# Nanobody design against a Chloroflexota VOC family protein

The target was a VOC family protein from Chloroflexota, possibly a single domain of it. The site was a stretch of β-strands bearing hydrophobic and charged side chains, bordered by loops and the C-terminal tail.

Target sequence: MTIENRNAQTIGVSMEGLTLRVADVERSLAFYKMIPGVEEIVHRPGEFALLSVGKGLVGLLKYGATHVEFGTSDVDGLYQHLQEVGFPVEGAPSQKPWGEYTFTVHDPDGHVLEFDDSHGV

Starting nanobody (VHH): EVQLVESGGGLVQPGGSLRLSCAASGRNLSYVSFGWFRQAPGQEREFVALIRSISGSTDYSDSAKGRFTISRDNAKNTVYLQMNSLKPEDTGVYFCAAKFALEYKWEYWGQGTQVTVSS

Modelled complex:
Amino acid sequence: MTIENRNAQTIGVSMEGLTLRVADVERSLAFYKMIPGVEEIVHRPGEFALLSVGKGLVGLLKYGATHVEFGTSDVDGLYQHLQEVGFPVEGAPSQKPWGEYTFTVHDPDGHVLEFDDSHGV
Amino acid sequence: EVQLVESGGGLVQPGGSLRLSCAASGRNLSYVSFGWFRQAPGQEREFVALIRSISGSTDYSDSAKGRFTISRDNAKNTVYLQMNSLKPEDTGVYFCAAKFALEYKWEYWGQGTQVTVSS
């Protein structure tokens, strides 16, 4: 019996945005900025751009994979809960070289979902 | 490019309180998440609290829960850490940090403010 005194229903999860893997950040940035209401928030040449469209956030990422990004208050607790309820988890949460502590899964249609807590330096 | 300047550190007795401030400047600050991290001598920098840009949701380390509160005043572009029930193990340099939504790395850091909890 675990000693956890908090129900999995108290673990916060929020969808933070969509990150699209792109071959050329500047080319994609120019493409998306033609759409009315798209605003450039961050541009790191050759690596990343952040766009807003109304309330929505879209990242353009050179290195990595397209994914839906979820923030959570407790990455390890979320992973444990998903295992317990039979959710098809994949690799356990791990520290990434760029500082993120995260795990990923694929939904039934192959879309990548990424969960992180942003607690790492 | 975000610049951060912490203030409010000092010497306090166990059980006391301090409020840290972090003045932020730069563009597009409404899309910036803020965090507080701390570093004791000889230790690695560790997470204390964060407040997310869009949702405004907050997270705390286990050691901070119930004692510390992060908040932000968007009109002043200032982030606060209210620290109550301070303990000697809270001693360290406290850093304000920032990152844009959907970025992986806490890219922007202040210079830190010293908090010392000692009788």
């Amino acid at each position: 019996m675990t000693i956890e005194n908090r129900n999995a229903q108290t673990i916060g999860v929020s969808m933070e945005g969509l990150t699209l893997r792109v071959a050329d950040v500047e080319r994609s940035l120019a493409f998306y900025k033609m759409i009315p209401g798209v605003e450039e928030i961050v541009h790191r040449p050759g690596e990343f751009a952040l766009l807003s469209v109304g309330k929505g956030l879209v990242g353009l990422l050179k290195y990595g994979a397209t994914h839906v990004e979820f923030g959570t208050s407790d990455v390890d607790g979320l992973y444990q809960h998903l295992q317990e309820v039979g959710f098809p988890v994949e690799g356990a949460p791990s520290q990434k070289p760029w500082g993120e502590y995260t795990f990923t899964v694929h939904d039934p249609d192959g879309h990548v979902l990424e969960f992180d807590d942003s607690h790492g330096v | 490019e975000v610049q951060l300047v912490e203030s409010g550190g000092g010497l306090v007795q166990p059980g006391g309180s301090l409020r840290l401030s972090c003045a932020a400047s730069g563009r597009n600050l409404s899309y910036v998440s803020f965090g507080w991290f701390r570093q004791a001598p000889g230790q690695e920098r560790e997470f204390v609290a964060l407040i997310r840009s869009i949702s405004g949701s907050t997270d705390y380390s286990d050691s901070a829960k119930g004692r510390f509160t992060i908040s932000r005043d968007n009109a002043k572009n200032t982030v606060y850490l209210q620290m109550n029930s301070l303990k000697p193990e809270d001693t360290g340099v406290y850093f304000c940090a920032a990152k844009f939504a959907l970025e992986y790395k806490w890219e922007y850091w202040g210079q830190g403010t010293q908090v010392t909890v000692s009788s």

Structures and binding outcomes were all computed, with no affinity measurements behind them. Numbering is sequential along each chain rather than by an antibody scheme. Each trial made replacements in the reference, the best binder up to that point, and was compared with it.

## 1. F100S and L102G

Per the model, F100S with L102G probably lowered affinity greatly. In CDR3, F100 had rested on target I41 and V42, and L102 on a patch including target L50, L57 and V58. No reliable pose emerged, plausibly because serine and glycine could not cover these hydrophobic surfaces.

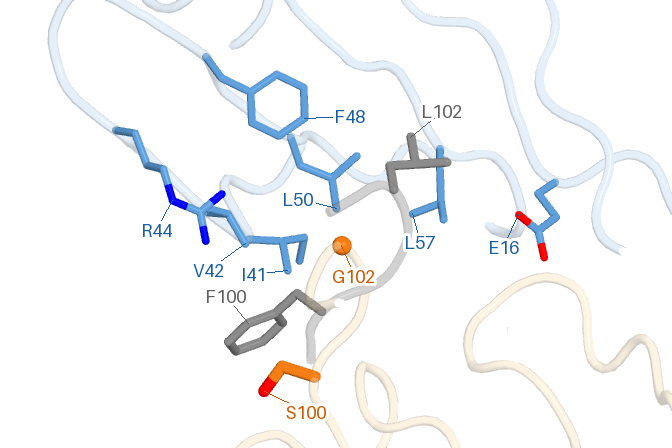
L102G and F100S near target I41, V42, L50 and L57, with old side chains gray, new ones orange and target residues blue. The close-ups each come from a single predicted structure, whose polar contacts are dashed; the discussion ignores those that don't recur across predictions.

## 2. F100Q and A101I

Carrying F100Q and A101I, the binder was predicted to bind far worse than the reference. Again its placement was uncertain. Polar glutamine may have suited target I41 and V42 poorly, or isoleucine may have crowded target L50 and L57, which A101 had only grazed.

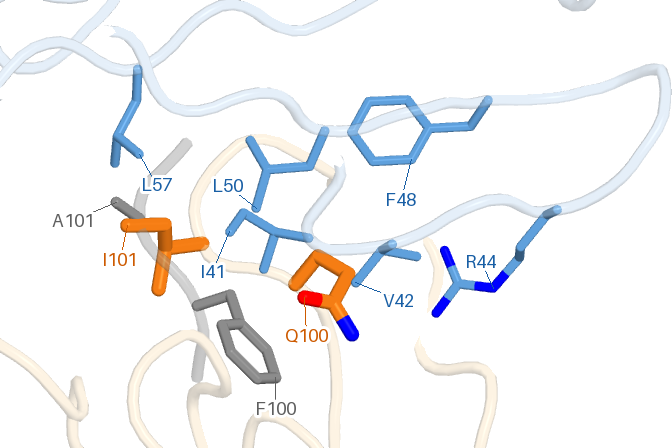
F100Q and A101I near target I41, V42, L50 and L57.

## 3. Y31W and D59W

From what the model said, Y31W with D59W likely diminished binding. In CDR1, W31 still lay against target I41, S52 and L57 and reached K55, but lacked tyrosine's hydrogen bond to S52. In CDR2, W59 kept aspartate's contacts with target S73 and H119. Binder N28 lost its hydrogen bond to the target I41 backbone, perhaps disturbed by the added bulk.

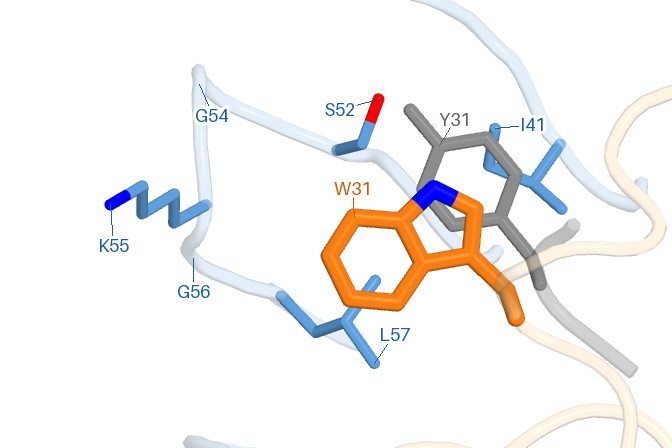
Y31W near target I41, S52, K55 and L57.

## 4. Y31M and D59E

Y31M with D59E left a much weaker predicted binder. The model could not settle on a pose. Methionine removed the ring that had covered target I41 and L57, while glutamate lengthened the side chain facing target H119; either might have spoiled the fit.

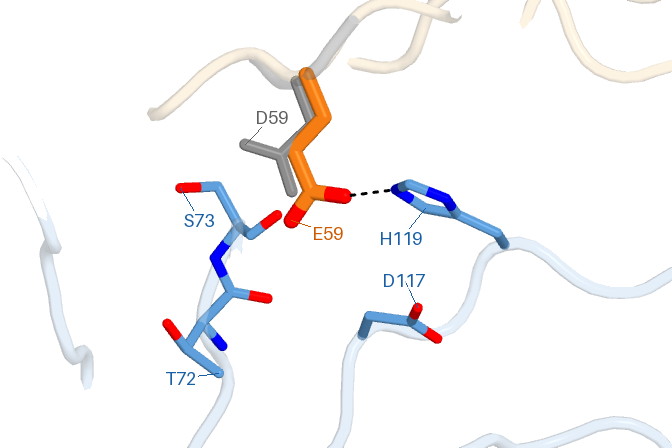
D59E near target S73, D117 and H119.

## 5. R52N and F100M

For predicted binding, R52N with F100M was very harmful. R52 in CDR2 had hydrogen-bonded to the backbone of target T72 and D117, whereas the shorter asparagine only brushed S118. M100 touched target V42 and L50 but left I41, and the binder shifted position.

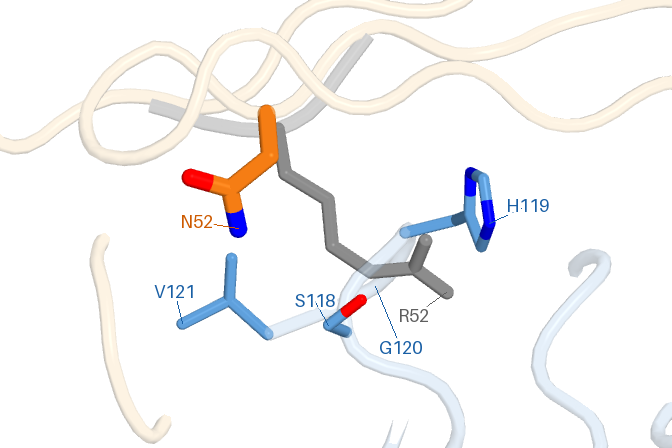
R52N near target S118 and H119, with the old binder laid onto the new pose.

## 6. F100Y and E107H

The variant with F100Y and E107H had higher predicted affinity and became the reference. Y100 preserved the aromatic contact with target I41 and V42. Nearby in CDR3, H107 lay against target R44, which glutamate had hardly reached. That packing may have helped, though neither replacement was tested alone.

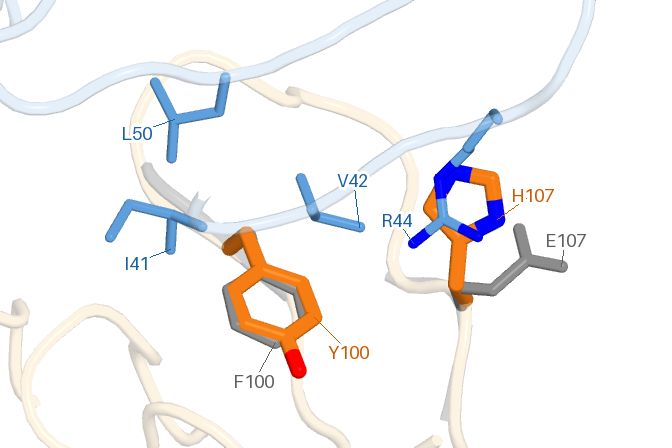
F100Y and E107H near target I41, V42 and R44.

## 7. Y31F and D59E

Per the model, Y31F with D59E probably lowered affinity. F31 packed as tyrosine had, but had no hydroxyl to bond with target S52. E59 kept target S73 and lost H119, and binder R52 lost its bond to the target T72 backbone. The missing hydrogen bonds were a plausible cause.

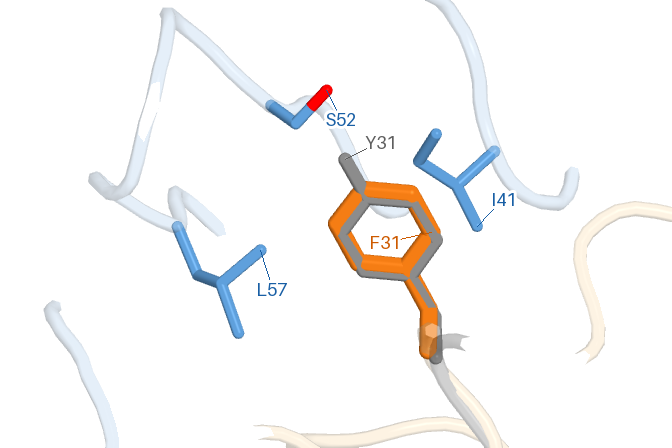
Y31F near target I41, S52 and L57.

## 8. K99R and W106Y

Carrying K99R and W106Y in CDR3, the binder was predicted to bind better, and it became the reference. R99 traded lysine's hydrogen bond to target S118 for a salt bridge with target E100. W106 had held the target's tail at S118, G120 and V121; Y106 instead packed against target W98 and hydrogen-bonded to its backbone.

The pose shifted, taking framework F47 from target H119 to Q95, W98 and G99. Gripping the W98 loop may have been more useful than holding the end of the tail.

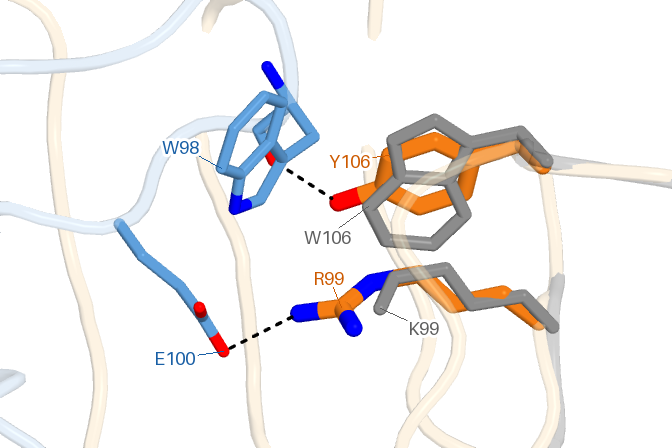
W106Y and K99R near target W98 and E100, with the old binder laid onto the new pose.

## 9. S57N and Y104G

From what the model said, S57N with Y104G likely diminished binding sharply. Y104 in CDR3 had packed against target H67, W98 and E114, hydrogen-bonding to H67 and E114; glycine could do almost none of this. N57 in CDR2 lost serine's contact with target H119. The framework slid from the W98 loop back toward the tail.

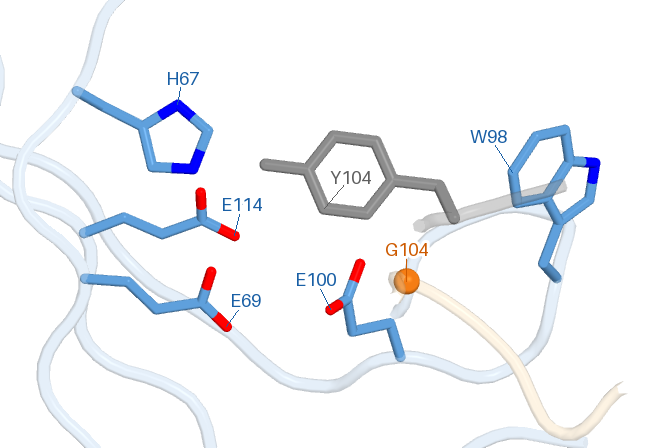
Y104G near target H67, W98 and E114.

## 10. Y100F and Y104R

Y100F with Y104R left the binder about equally good in the prediction, and the reference stayed. F100 covered target I41, V42 and L50, suggesting that the hydroxyl was dispensable. R104 gave up target H67 but kept W98 and formed a salt bridge with E114, which may have compensated.

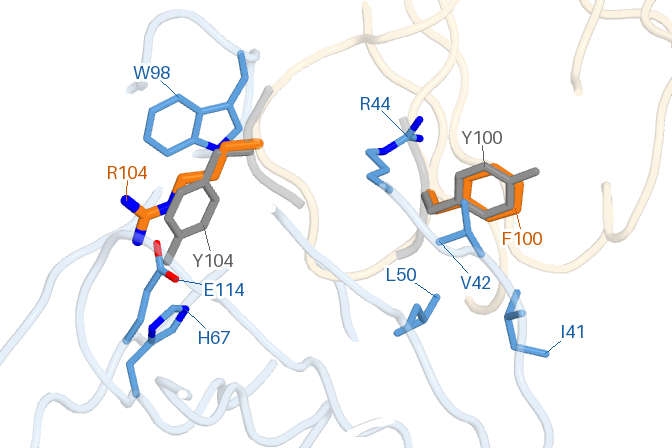
Y104R and Y100F near target I41, V42, H67, W98 and E114.

## 11. R52L and Y100V

For predicted binding, R52L with Y100V was severely harmful. In the reference, R52 formed salt bridges with target E100 and D117, which neutral leucine could not replace. The smaller V100 touched target V42 and L50 but missed I41. The binder shifted, and its F47 left the target's W98 loop.

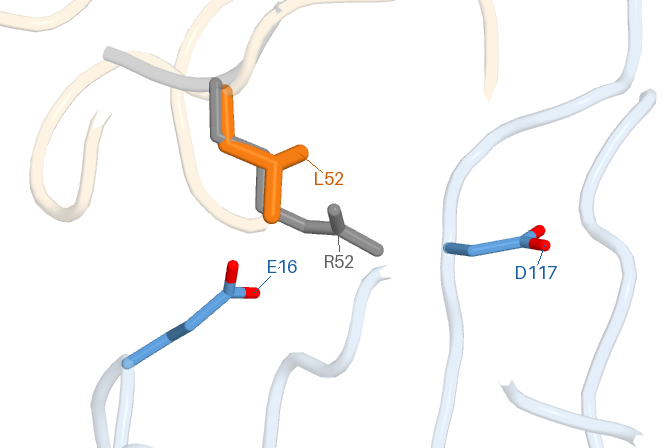
R52L near target E16 and D117, with the old binder laid onto the new pose.

## 12. R99K and Y104L

The variant with R99K and Y104L had far lower predicted affinity. L104 kept target W98 but, lacking a polar tip, lost H67 and E114. K99 found no stable partner, and binder R52 also let go of target E100. Losing both salt bridges to that acid probably added to the cost.

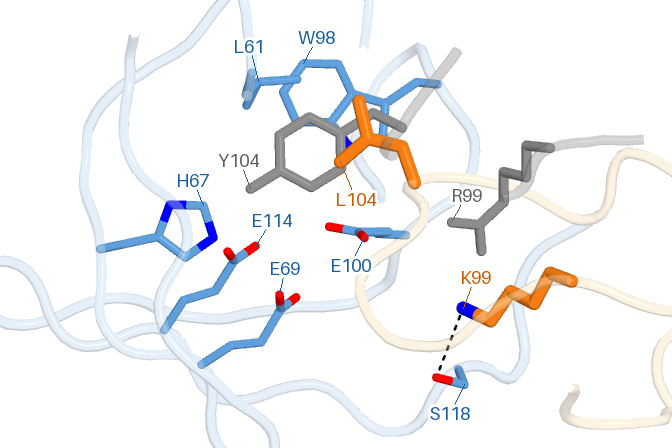
Y104L and R99K near target H67, W98, E100 and E114.

## 13. S57T and A101L

Per the model, S57T with A101L probably lowered affinity steeply. T57 retained target H119, and L101 packed against target L57, which alanine had only skimmed. These contacts did not explain the drop. Binder R52 lost its salt bridge with target E100, so extra bulk may have nudged the loops out of place.

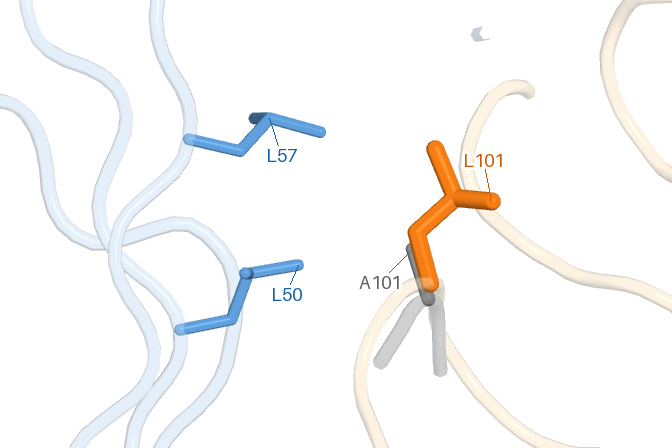
A101L near target L50 and L57.

## 14. N28S and Y104L

Carrying N28S and Y104L, the binder was predicted to bind worse than the reference. The shorter S28 in CDR1 lost asparagine's packing and backbone hydrogen bond at target I41. L104 again kept only target W98. The loss was milder than in trial 12, hinting that R99K had contributed there.

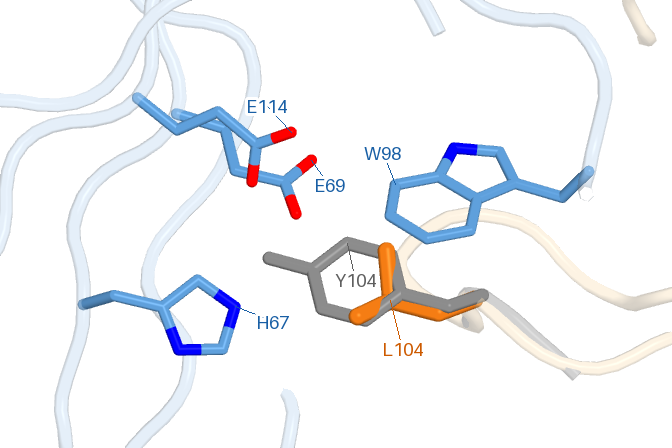
Y104L near target H67, W98 and E114.

## 15. R52N and Y100N

From what the model said, R52N with Y100N likely diminished binding greatly. N52 lacked the charge and reach to pair with target E100 and D117. N100 held only target V42, losing I41, and binder Y108 lost its hydrogen bond to target R44. As in trials 5 and 11, the arginine and the ring went together, so their shares were unclear.

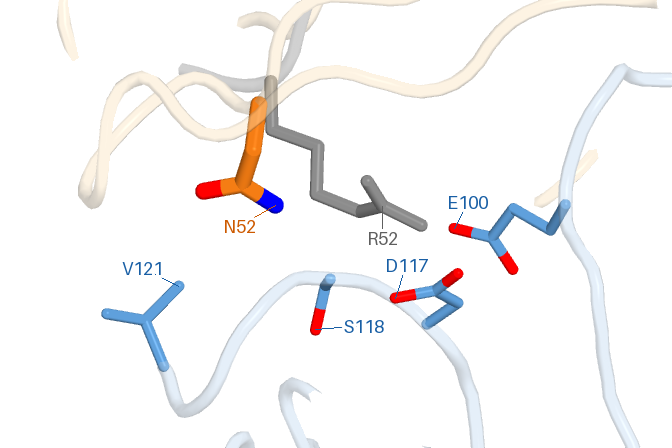
R52N near target E100, D117 and S118.

## 16. L50I and I54K

L50I with I54K, both in CDR2, left a weaker predicted binder. Binder L50 had lightly touched target W98, G99 and E100; I50 met S118 instead. I54 had rested on target V121, a poor partner for charged lysine, and K54 made no lasting contact. The framework moved from the W98 loop toward the tail.

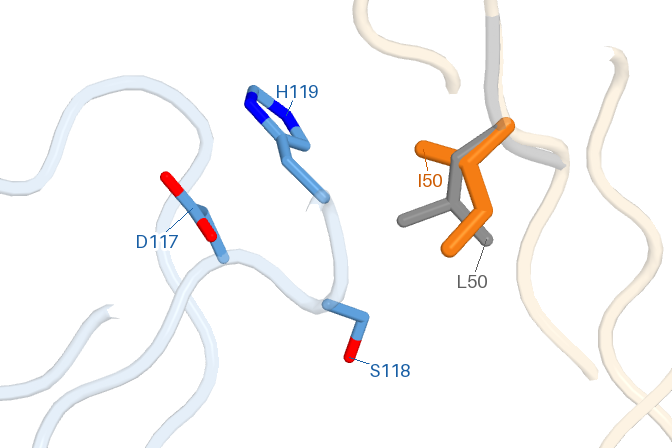
L50I near target D117, S118 and H119, with the old binder laid onto the new pose.

## 17. S57Y and E103Q

For predicted binding, S57Y with E103Q was highly detrimental. Y57 kept target H119 and added D117. In CDR3, Q103 still lay against target F48 but lost glutamate's salt bridge with R44. Since glutamine is similar in shape, the missing charge was a likely contributor.

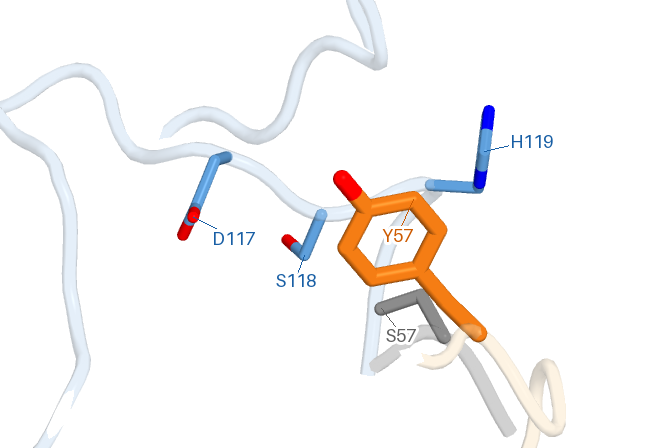
S57Y near target D117, S118 and H119.

## 18. S55I and E103I

The variant with S55I and E103I had much lower predicted affinity. I55 in CDR2 lost serine's contact with target H119, and binder R52 parted from target E100. I103 retained target F48 without pairing with R44, again suggesting that packing could not stand in for charge.

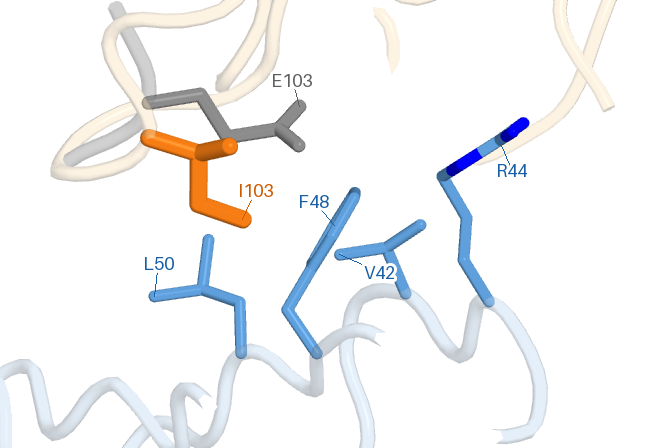
E103I near target R44 and F48.

## 19. R99K and H107E

Per the model, R99K with H107E probably lowered affinity. This time K99 kept the salt bridge with target E100, although binder R52 lost its own. E107 kept histidine's packing on target R44 and added a salt bridge, but sat close to target E47, whose like charge may have offset the gain.

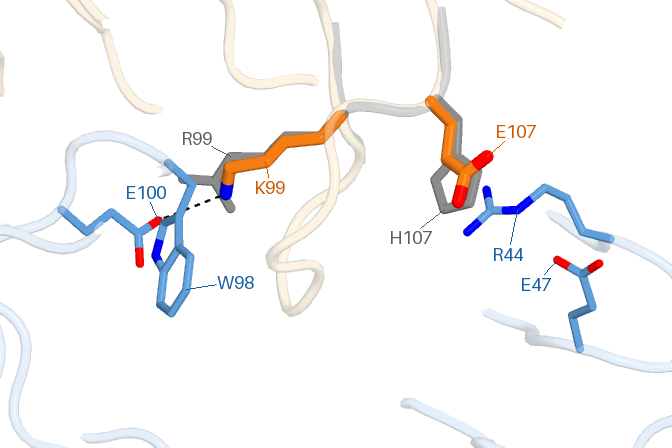
H107E and R99K near target R44, E47 and E100.

## The best design

The best design came from trial 8 and carried K99R, F100Y, W106Y and E107H. It was predicted to bind far better than the start, with a confidently modelled interface.

Final sequence: EVQLVESGGGLVQPGGSLRLSCAASGRNLSYVSFGWFRQAPGQEREFVALIRSISGSTDYSDSAKGRFTISRDNAKNTVYLQMNSLKPEDTGVYFCAARYALEYKYHYWGQGTQVTVSS

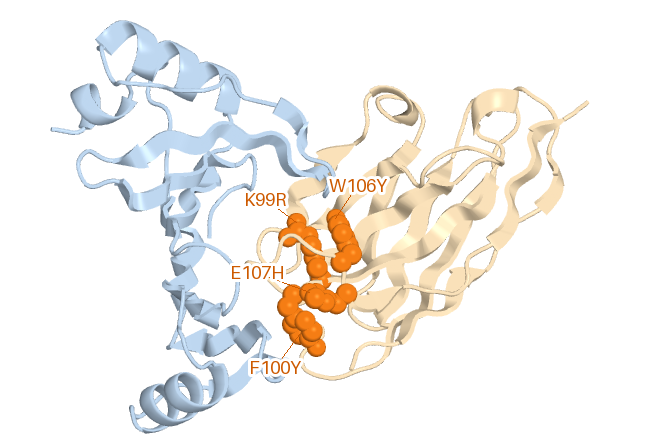
The whole final complex, with the target pale blue, the binder pale orange and side chains that differ from the start as orange spheres.

## What this target wants

The predictions favored a CDR3 that covered the hydrophobic strands: an aromatic ring at binder position 100 over target I41 and V42, a small alanine at 101, and leucine at 102 against target L50, L57 and V58. In CDR1, binder N28 and Y31 covered the adjoining surface around target I41.

Around this core they favored matched charges, with binder R52 and R99 facing target E100, R52 also reaching target D117, and binder E103 paired with target R44. Binder Y106 and F47 held the target's W98 loop. Position 104 appeared to need a long side chain with a polar tip, tyrosine or arginine, spanning target W98 and E114.

Designs fared worse in the predictions when they lost the ring at 100, the charge at 52 or 103, or the polar reach at 104. So did those with added bulk at 101 or with Y31 replaced, and restoring the acid at 107, near target E47, also looked unfavorable. Because every trial paired two replacements, these single-position preferences remained inferences.